Side-chain replacements in a nanobody against a molybdopterin synthase sulfur carrier subunit

The surface covered by the nanobody spans parts of two short helical stretches and a neighboring loop and strand, and mixes acidic with hydrophobic side chains. It belongs to the molybdopterin synthase sulfur carrier subunit of a Pseudomonadota bacterium. All structures and binding changes described here are predictions, not measurements.

Target sequence: MMGKVNVRFFANLKDLAGTDSLDFEIKDNMTVKEFVSKLLNELPALKAMMEQRRVFISINQEMAQNDDIIKDGDEIGLLPPFSGG

Starting nanobody: DVQLVESGGGSVQAGGSLRLSCAASGRKPGINVMAWFRQAPGKEREFVVAINTKGSITSYADSVKGRFTISVDNAKDTVYLQMNSLKPEDTAVYYCAAGSALATREERYDYWGLGTQVTVSS

Modelled complex:
Amino acid sequence: MMGKVNVRFFANLKDLAGTDSLDFEIKDNMTVKEFVSKLLNELPALKAMMEQRRVFISINQEMAQNDDIIKDGDEIGLLPPFSGG
Amino acid sequence: DVQLVESGGGSVQAGGSLRLSCAASGRKPGINVMAWFRQAPGKEREFVVAINTKGSITSYADSVKGRFTISVDNAKDTVYLQMNSLKPEDTAVYYCAAGSALATREERYDYWGLGTQVTVSS
């Protein structure tokens, strides 16, 4: 069964995506790591940001780890790190 | 609605150059991205390049990096694709597209031109 998530882009990531949000098709048992890989294939302008800076992923406004599972109806946030100086 | 008209297609020998134009008319809120796709005979339409309307962010397919350059002239509402070092495998109908995301999937683009033919002979 294929599912769908809403992806939200925050701060400068909105410019790199071209939009504030988009809906994204997911597979059963898709990990955060797999989702990021698929997202970067669709939105390659984000690749440099991911490679040069850590982009944090949230699931339903809670910080997520690479092995966490994404589910149908989730809200996925992409957030840049705070500039801690 | 947004209307897109491509021009600048033609025939050229391998190693040559062509410059495509895409003139946009109309306006729609949320349309922030212009892109070029191409379709060779018997193949699916494929992503070539996208640019945001500010002209500050670009994304190129690997097959064209270093050879193709996209730019925007906002005074004329026109996007340009400079194609250098052309190869026979660049032969295709080139389509201008407009949408809201800097995406490689054609389904993310709502507005399309009719296309312009580019033919590169060996």
């Amino acid at each position: 069964m294929m599912g769908k998530v809403n992806v939200r882009f925050f701060a400068n990531l909105k410019d790199l995506a071209g939009t504030d949000s988009l809906d994204f098709e997911i597979k059963d048992n898709m990990t955060v790591k797999e989702f990021v890989s698929k997202l970067l294939n669709e939105l390659p302008a984000l690749k440099a940001m991911m490679e040069q800076r850590r982009v944090f992923i949230s699931i339903n406004q809670e910080m997520a780890q690479n092995d966490d599972i994404i589910k149908d109806g989730d809200e996925i946030g992409l957030l840049p790190p705070f500039s801690g100086g | 609605d947004v209307q897109l008209v491509e021009s600048g297609g033609g025939s050229v020998q391998a190693g040559g150059s062509l410059r495509l134009s895409c003139a946009a008319s109309g306006r729609k809120p949320g349309i922030n991205v212009m892109a070029w796709f191409r379709q060779a005979p018997g193949k699916e339409r494929e992503f070539v390049v996208a640019i945001n309307t500010k002209g500050s962010i670009t994304s190129y397919a690997d097959s064209v990096k270093g050879r193709f350059t996209i730019s925007v002239d906002n005074a004329k509402d026109t996007v340009y694709l400079q194609m250098n070092s052309l190869k026979p495998e660049d032969t295709a109908v080139y389509y201008c597209a407009a949408g809201s995301a800097l995406a490689t999937r054609e389904e993310r683009y709502d507005y399309w031109g009719l296309g312009t033919q580019v033919t590169v002979s060996s």

Numbering is sequential along each chain and follows no antibody scheme. Initially, Ile57 in the nanobody's CDR2 loop rests against target Asp15 and Leu16, while CDR3 reaches from target Leu16 across Leu22 to Pro44. Every replacement is in the nanobody, and each variant is built on and compared with the current lead, the best design so far.

The first variant changes three CDR3 residues: leucine 102 to serine, threonine 104 to arginine and arginine 105 to threonine. Leu102 lies against target Leu16 and Ala17, Thr104 hydrogen-bonds to the target backbone at Asn41 and Glu42, and Arg105 forms a salt bridge with Glu42. The variant ranks far lower, and no reliable binding mode emerges. Removing a hydrophobic contact and a charge pair together may be too costly.

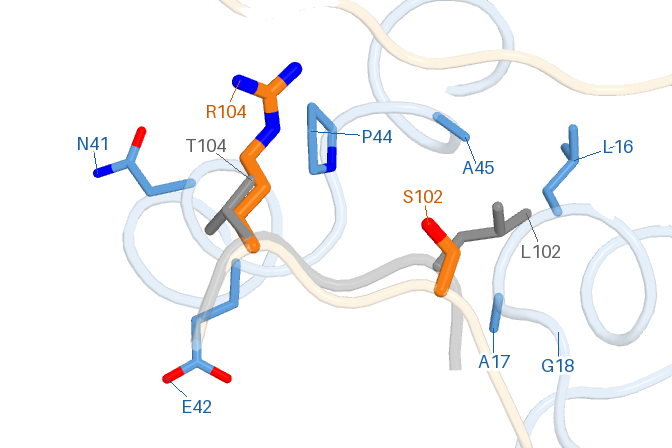
Leucine 102 to serine and threonine 104 to arginine, overlaid on the earlier pose near target Leu16, Ala17 and Glu42, with old side chains gray, new ones orange and target residues blue. Only one of the repeated predictions is pictured each time, with dashes for its possible hydrogen bonds; a bond that most other predictions lack is treated as absent in the text.

Next come isoleucine 57 to arginine, leucine 102 to methionine and threonine 104 to glycine. Ile57 and Leu102 both touch target Leu16, and Thr104 sits against target Pro44. The set is expected to reduce affinity sharply, leaving the placement uncertain. Methionine is still hydrophobic, but glycine may loosen a stretch of backbone that bonds to the target.

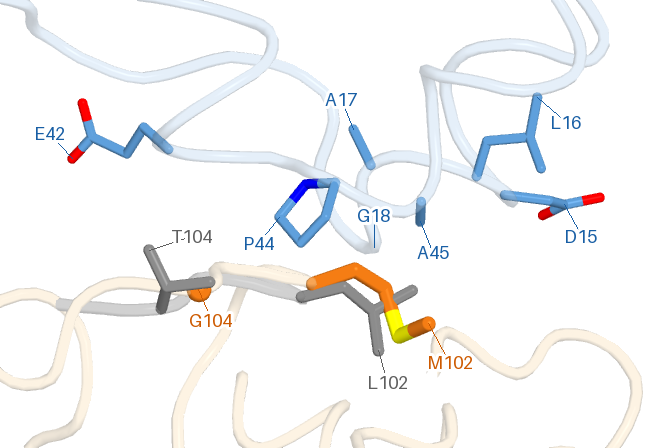
Leucine 102 to methionine and threonine 104 to glycine beside target Leu16, Ala17, Glu42 and Pro44.

Another variant pairs asparagine 32 to threonine, in CDR1, with arginine 108 to tyrosine, in CDR3. Asn32 only grazes target Gly18, whereas Arg108 touches target Leu22, bonds to the Asp23 backbone and pairs with Glu42. The combination is predicted to be very harmful. With no dependable model of the complex, neither replacement can be singled out.

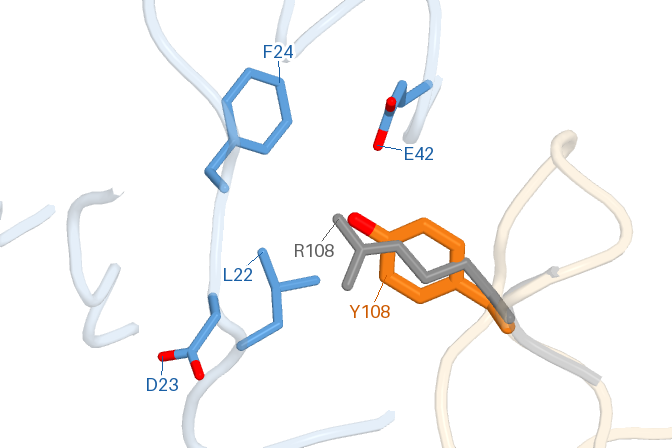
Arginine 108 to tyrosine, overlaid on the earlier pose near target Leu22, Asp23 and Glu42.

Serine 100 to leucine is then combined with leucine 102 to glutamine and arginine 105 to glycine. Ser100 skims target residues 17 to 19, Leu102 covers target Leu16 and Ala17, and Arg105 pairs with target Glu42. This design ranks much lower and cannot be placed with confidence. A polar amide probably suits the hydrophobic patch poorly, and glycine offers the glutamate no charge.

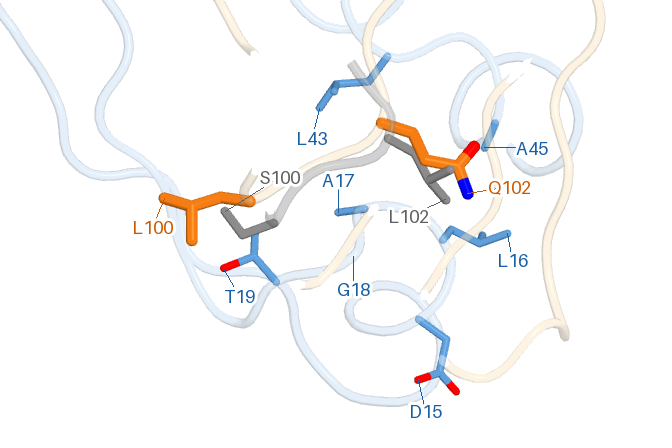
Leucine 102 to glutamine and serine 100 to leucine near target Leu16, Ala17, Gly18 and Thr19.

The following variant introduces isoleucine 57 to serine, threonine 104 to serine and arginine 108 to tyrosine. The old residues contact target Asp15 and Leu16, Asn41 to Pro44, and Leu22 to Asp23 plus Glu42, respectively. It is expected to enhance affinity and becomes the current lead. Ser57 hydrogen-bonds to target Asp15, which binder Asn52 now also engages. Ser104 keeps the backbone bonding, Tyr108 bonds to target Glu42 and leans on Leu43, and Leu102 reaches target Ala45. Polar partners for Asp15 plausibly help, though the credit is shared. Tyrosine 108 is evidently acceptable here, which casts suspicion on the earlier change at position 32.

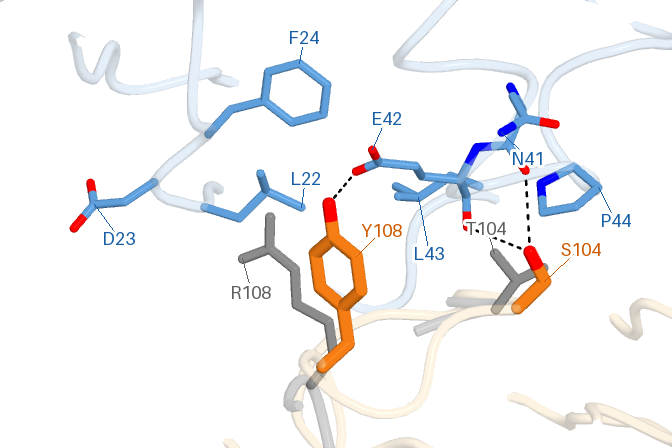
Arginine 108 to tyrosine and threonine 104 to serine among target Leu22, Asn41, Glu42, Leu43 and Pro44.

In CDR2, threonine 53 to tryptophan accompanies serine 56 to threonine and serine 57 to isoleucine. Thr53 has no lasting target contact, Ser56 brushes target Asp15, and Ser57 hydrogen-bonds to it. The variant ranks far lower, without a trustworthy pose. Isoleucine cannot make the side-chain bond, but the starting design accommodated it, so the added bulk nearby may also matter.

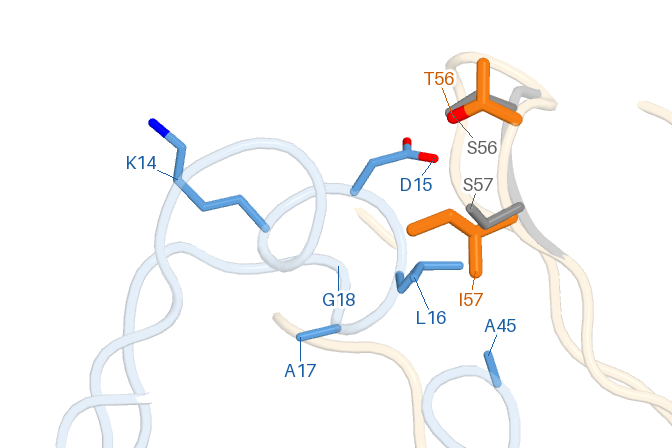
Serine 57 to isoleucine and serine 56 to threonine, overlaid on the earlier pose near target Asp15 and Leu16.

Asparagine 32 to alanine is tested with asparagine 52 to arginine. Asn32 makes no persistent contact in this lead, while Asn52 bonds to both the side chain and backbone of target Asp15. The pair is predicted to be strongly harmful, and the binding mode is unresolved. Despite its complementary charge, arginine may be too long to reproduce those bonds.

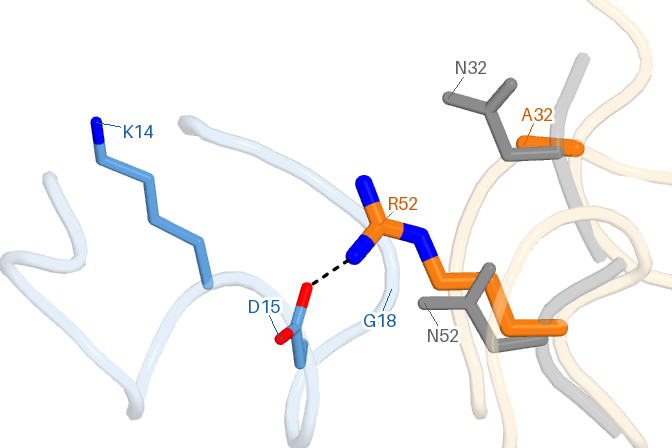
Asparagine 52 to arginine and asparagine 32 to alanine near target Lys14, Asp15 and Gly18.

Serine 56 to glycine and alanine 101 to valine alter two lightly engaged positions. Ser56 grazes target Asp15, and Ala101, in CDR3, grazes target Ala17, Thr19 and Leu22. Together they are expected to reduce affinity greatly, and no convincing complex is obtained. Such faint contacts do not explain the result.

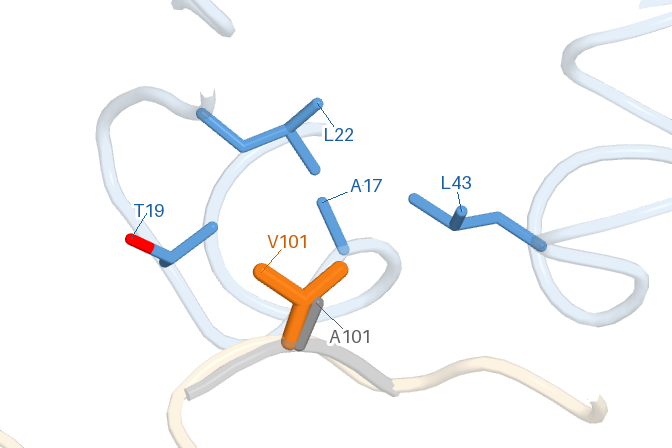
Alanine 101 to valine, overlaid on the earlier pose near target Ala17, Thr19, Leu22 and Leu43.

The next set is serine 56 to threonine, alanine 103 to proline and arginine 105 to tyrosine. Ser56 lies at the edge of target Asp15, CDR3's Ala103 rests on target Leu43, and Arg105 pairs with target Glu42. It ranks far lower, with its orientation uncertain. Tyrosine gives up the salt bridge, and proline may distort the loop.

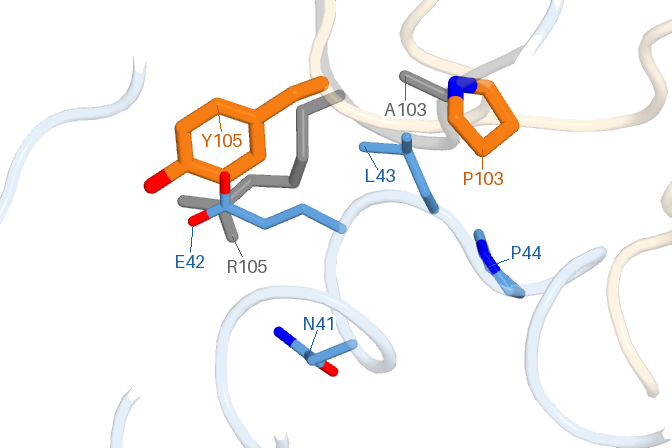
Arginine 105 to tyrosine and alanine 103 to proline, overlaid on the earlier pose near target Glu42 and Leu43.

Serine 100 to arginine is combined with arginine 105 to lysine. Ser100 lightly touches target residues 17 to 19, and Arg105 forms its salt bridge with target Glu42. The pair is predicted to be helpful and is carried forward in the current lead. Lys105 preserves the bridge, Arg100 makes only glancing contacts, and Tyr108 now also meets target Leu22. Keeping a positive charge at 105 probably matters, although the source of the gain is unclear.

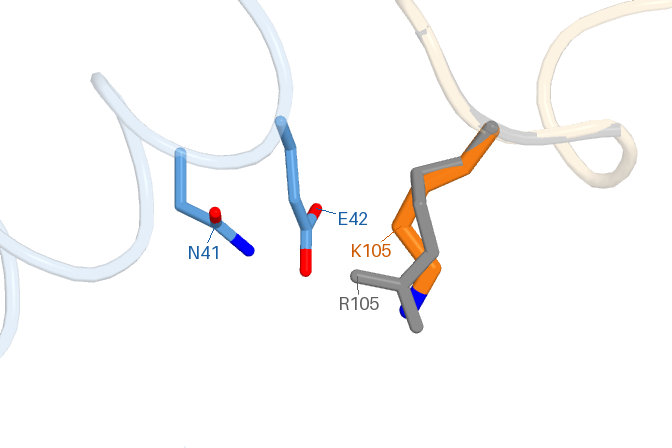
Arginine 105 to lysine beside target Asn41 and Glu42.

Asparagine 52 to isoleucine, serine 104 to arginine and tyrosine 108 to arginine follow. Asn52 bonds to target Asp15, Ser104 to the target backbone at Asn41 and Glu42, and Tyr108 spans target Leu22, Glu42 and Leu43. A large reduction in affinity is expected. Arg108 recovers its original contacts, but Ile52 cannot bond to Asp15, and Ser57 loses its contacts too. Arg104 retains the bond between backbones but loses the others, and Lys105 approaches the like-charged target Lys38. Losing polar bonds at both ends of the site is the likely cost.

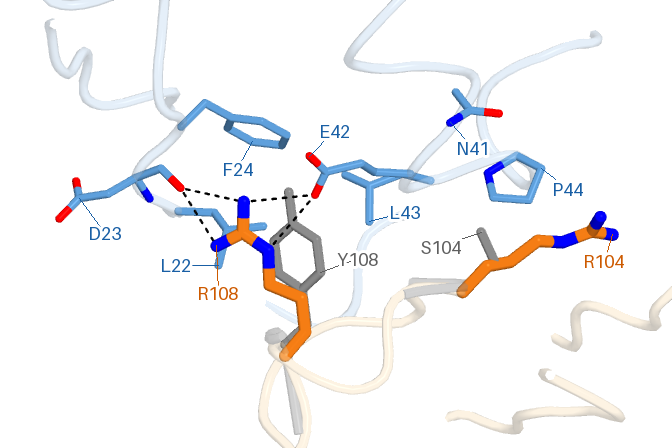
Tyrosine 108 to arginine and serine 104 to arginine among target Leu22, Asp23, Asn41, Glu42 and Pro44.

Another pairing is asparagine 32 to lysine with tyrosine 108 to tryptophan. Asn32 brushes target Gly18, while Tyr108 bonds to target Glu42 beside Leu22 and Leu43. The design ranks much lower and has no well-defined placement. Tryptophan is larger and lacks the hydroxyl, though the change at 32 could equally be responsible.

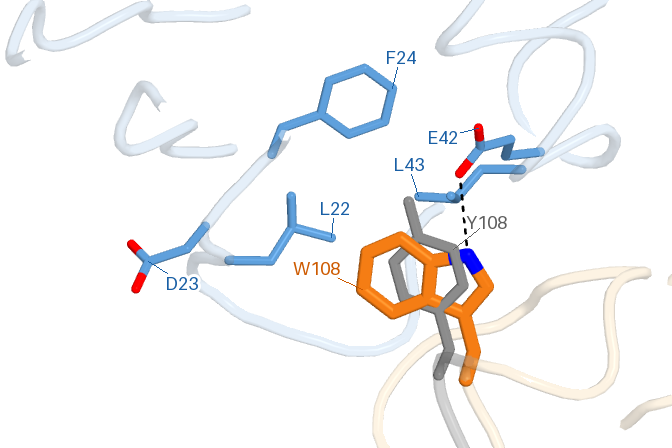
Tyrosine 108 to tryptophan near target Leu22, Phe24, Glu42 and Leu43.

Asparagine 52 to glycine, arginine 100 to lysine and tyrosine 108 to alanine each shorten a side chain. Asn52 holds target Asp15, Arg100 skims target Gly18, Thr19 and Leu22, and Tyr108 contacts target Leu22, Glu42 and Leu43. The set is predicted to be very harmful. Gly52 and Ala108 make no sustained contact, Lys100 stays peripheral, and Ala103 leaves target Leu43. Leu102 gains target Gly18, apparently too little to offset the lost bonds to both acidic residues.

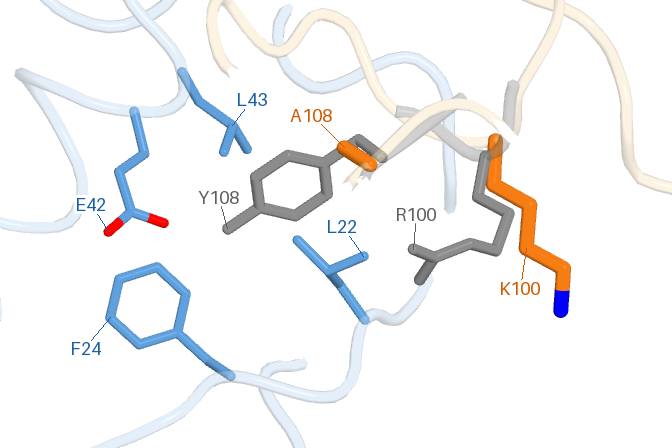
Tyrosine 108 to alanine and arginine 100 to lysine near target Leu22, Glu42 and Leu43.

Serine 56 to glycine and alanine 101 to valine return, now with glutamate 107 to arginine in CDR3. Ser56 grazes target Asp15, Ala101 rests on target Leu22, and Glu107 has no stable contact. This variant ranks higher and becomes the current lead. Arg107 forms a salt bridge with target Glu42, Val101 covers target Leu22 and Leu43 as Ala103 and Tyr108 withdraw from the latter, and binder Gly55 bonds through its backbone to target Asp15. Reversing the charge near Glu42 plausibly explains the contrast with the earlier pair, but positions 100 and 105 have also changed since then.

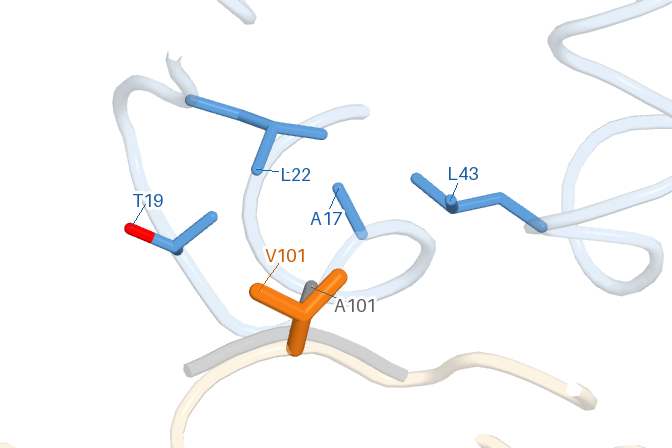
Alanine 101 to valine near target Ala17, Thr19, Leu22 and Leu43.

Glycine 55 to serine, in CDR2, is tried with tyrosine 108 to asparagine. The Gly55 backbone bonds to target Asp15, and Tyr108 touches target Leu22 and bonds to Glu42. The pair is expected to reduce affinity markedly, and the modelled arrangement is unreliable. Serine may restrict the turn, and asparagine is probably too short to span both partners.

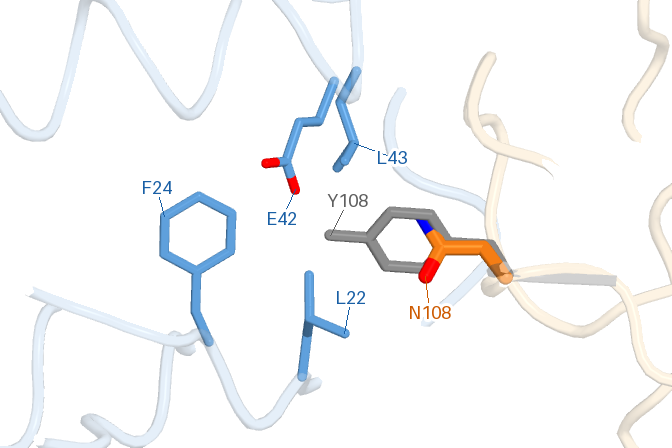
Tyrosine 108 to asparagine, overlaid on the earlier pose near target Leu22 and Glu42.

Asparagine 52 to tyrosine is combined with leucine 102 to asparagine and alanine 103 to arginine. Asn52 bonds to target Asp15, Leu102 lies against target Leu16, Ala17 and Ala45, and Ala103 grazes target Glu42 and Leu43. The variant ranks far lower, with no credible pose. It probably disrupts both the Asp15 bonds and the hydrophobic center.

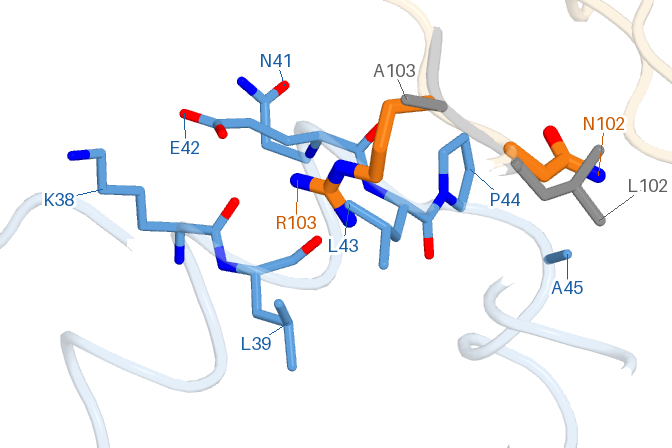
Leucine 102 to asparagine and alanine 103 to arginine, overlaid on the earlier pose near target Glu42, Leu43 and Ala45.

The best design overall is the lead that introduced Arg107. It ranks far higher than the start, has a confidently predicted interface, and carries the new residues Gly56, Ser57, Arg100, Val101, Ser104, Lys105, Arg107 and Tyr108.

Final nanobody: DVQLVESGGGSVQAGGSLRLSCAASGRKPGINVMAWFRQAPGKEREFVVAINTKGGSTSYADSVKGRFTISVDNAKDTVYLQMNSLKPEDTAVYYCAAGRVLASKERYYDYWGLGTQVTVSS

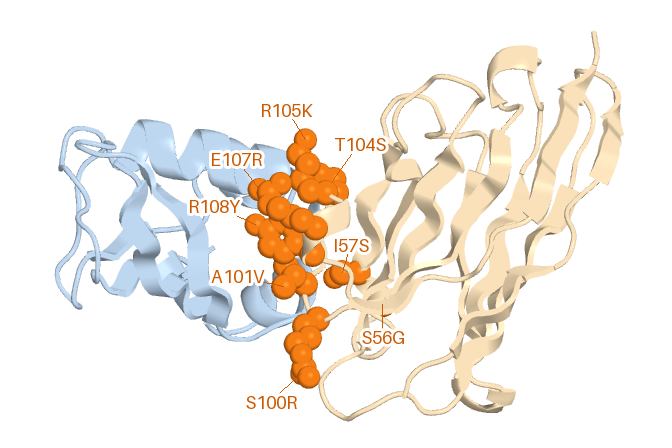
The final complex, with the target pale blue, the nanobody pale orange and side chains that differ from the start as orange spheres.

The predictions favor a binder that satisfies two acidic residues and covers the hydrophobic surface between them. Target Asp15 takes compact hydrogen-bond donors, supplied by Asn52, Ser57 and the Gly55 backbone. Target Glu42 suits nearby positive charges and a hydroxyl, supplied by Lys105, Arg107 and Tyr108, with Arg107 making the salt bridge in the final model. Between them, Leu102 covers target Leu16, Ala17 and Ala45, Val101 covers target Leu22 and Leu43, and the small hydroxyl-bearing Ser104 bonds to the target backbone beside Pro44.

The predictions disfavor replacing Asn52 or Leu102, removing the charge at 105, putting arginine or glycine at 104, and using alanine, asparagine or tryptophan at 108. Every variant altering Asn32 also ranks far lower, despite its scant contact. Because no replacement is tested alone, these preferences are inferences from combinations.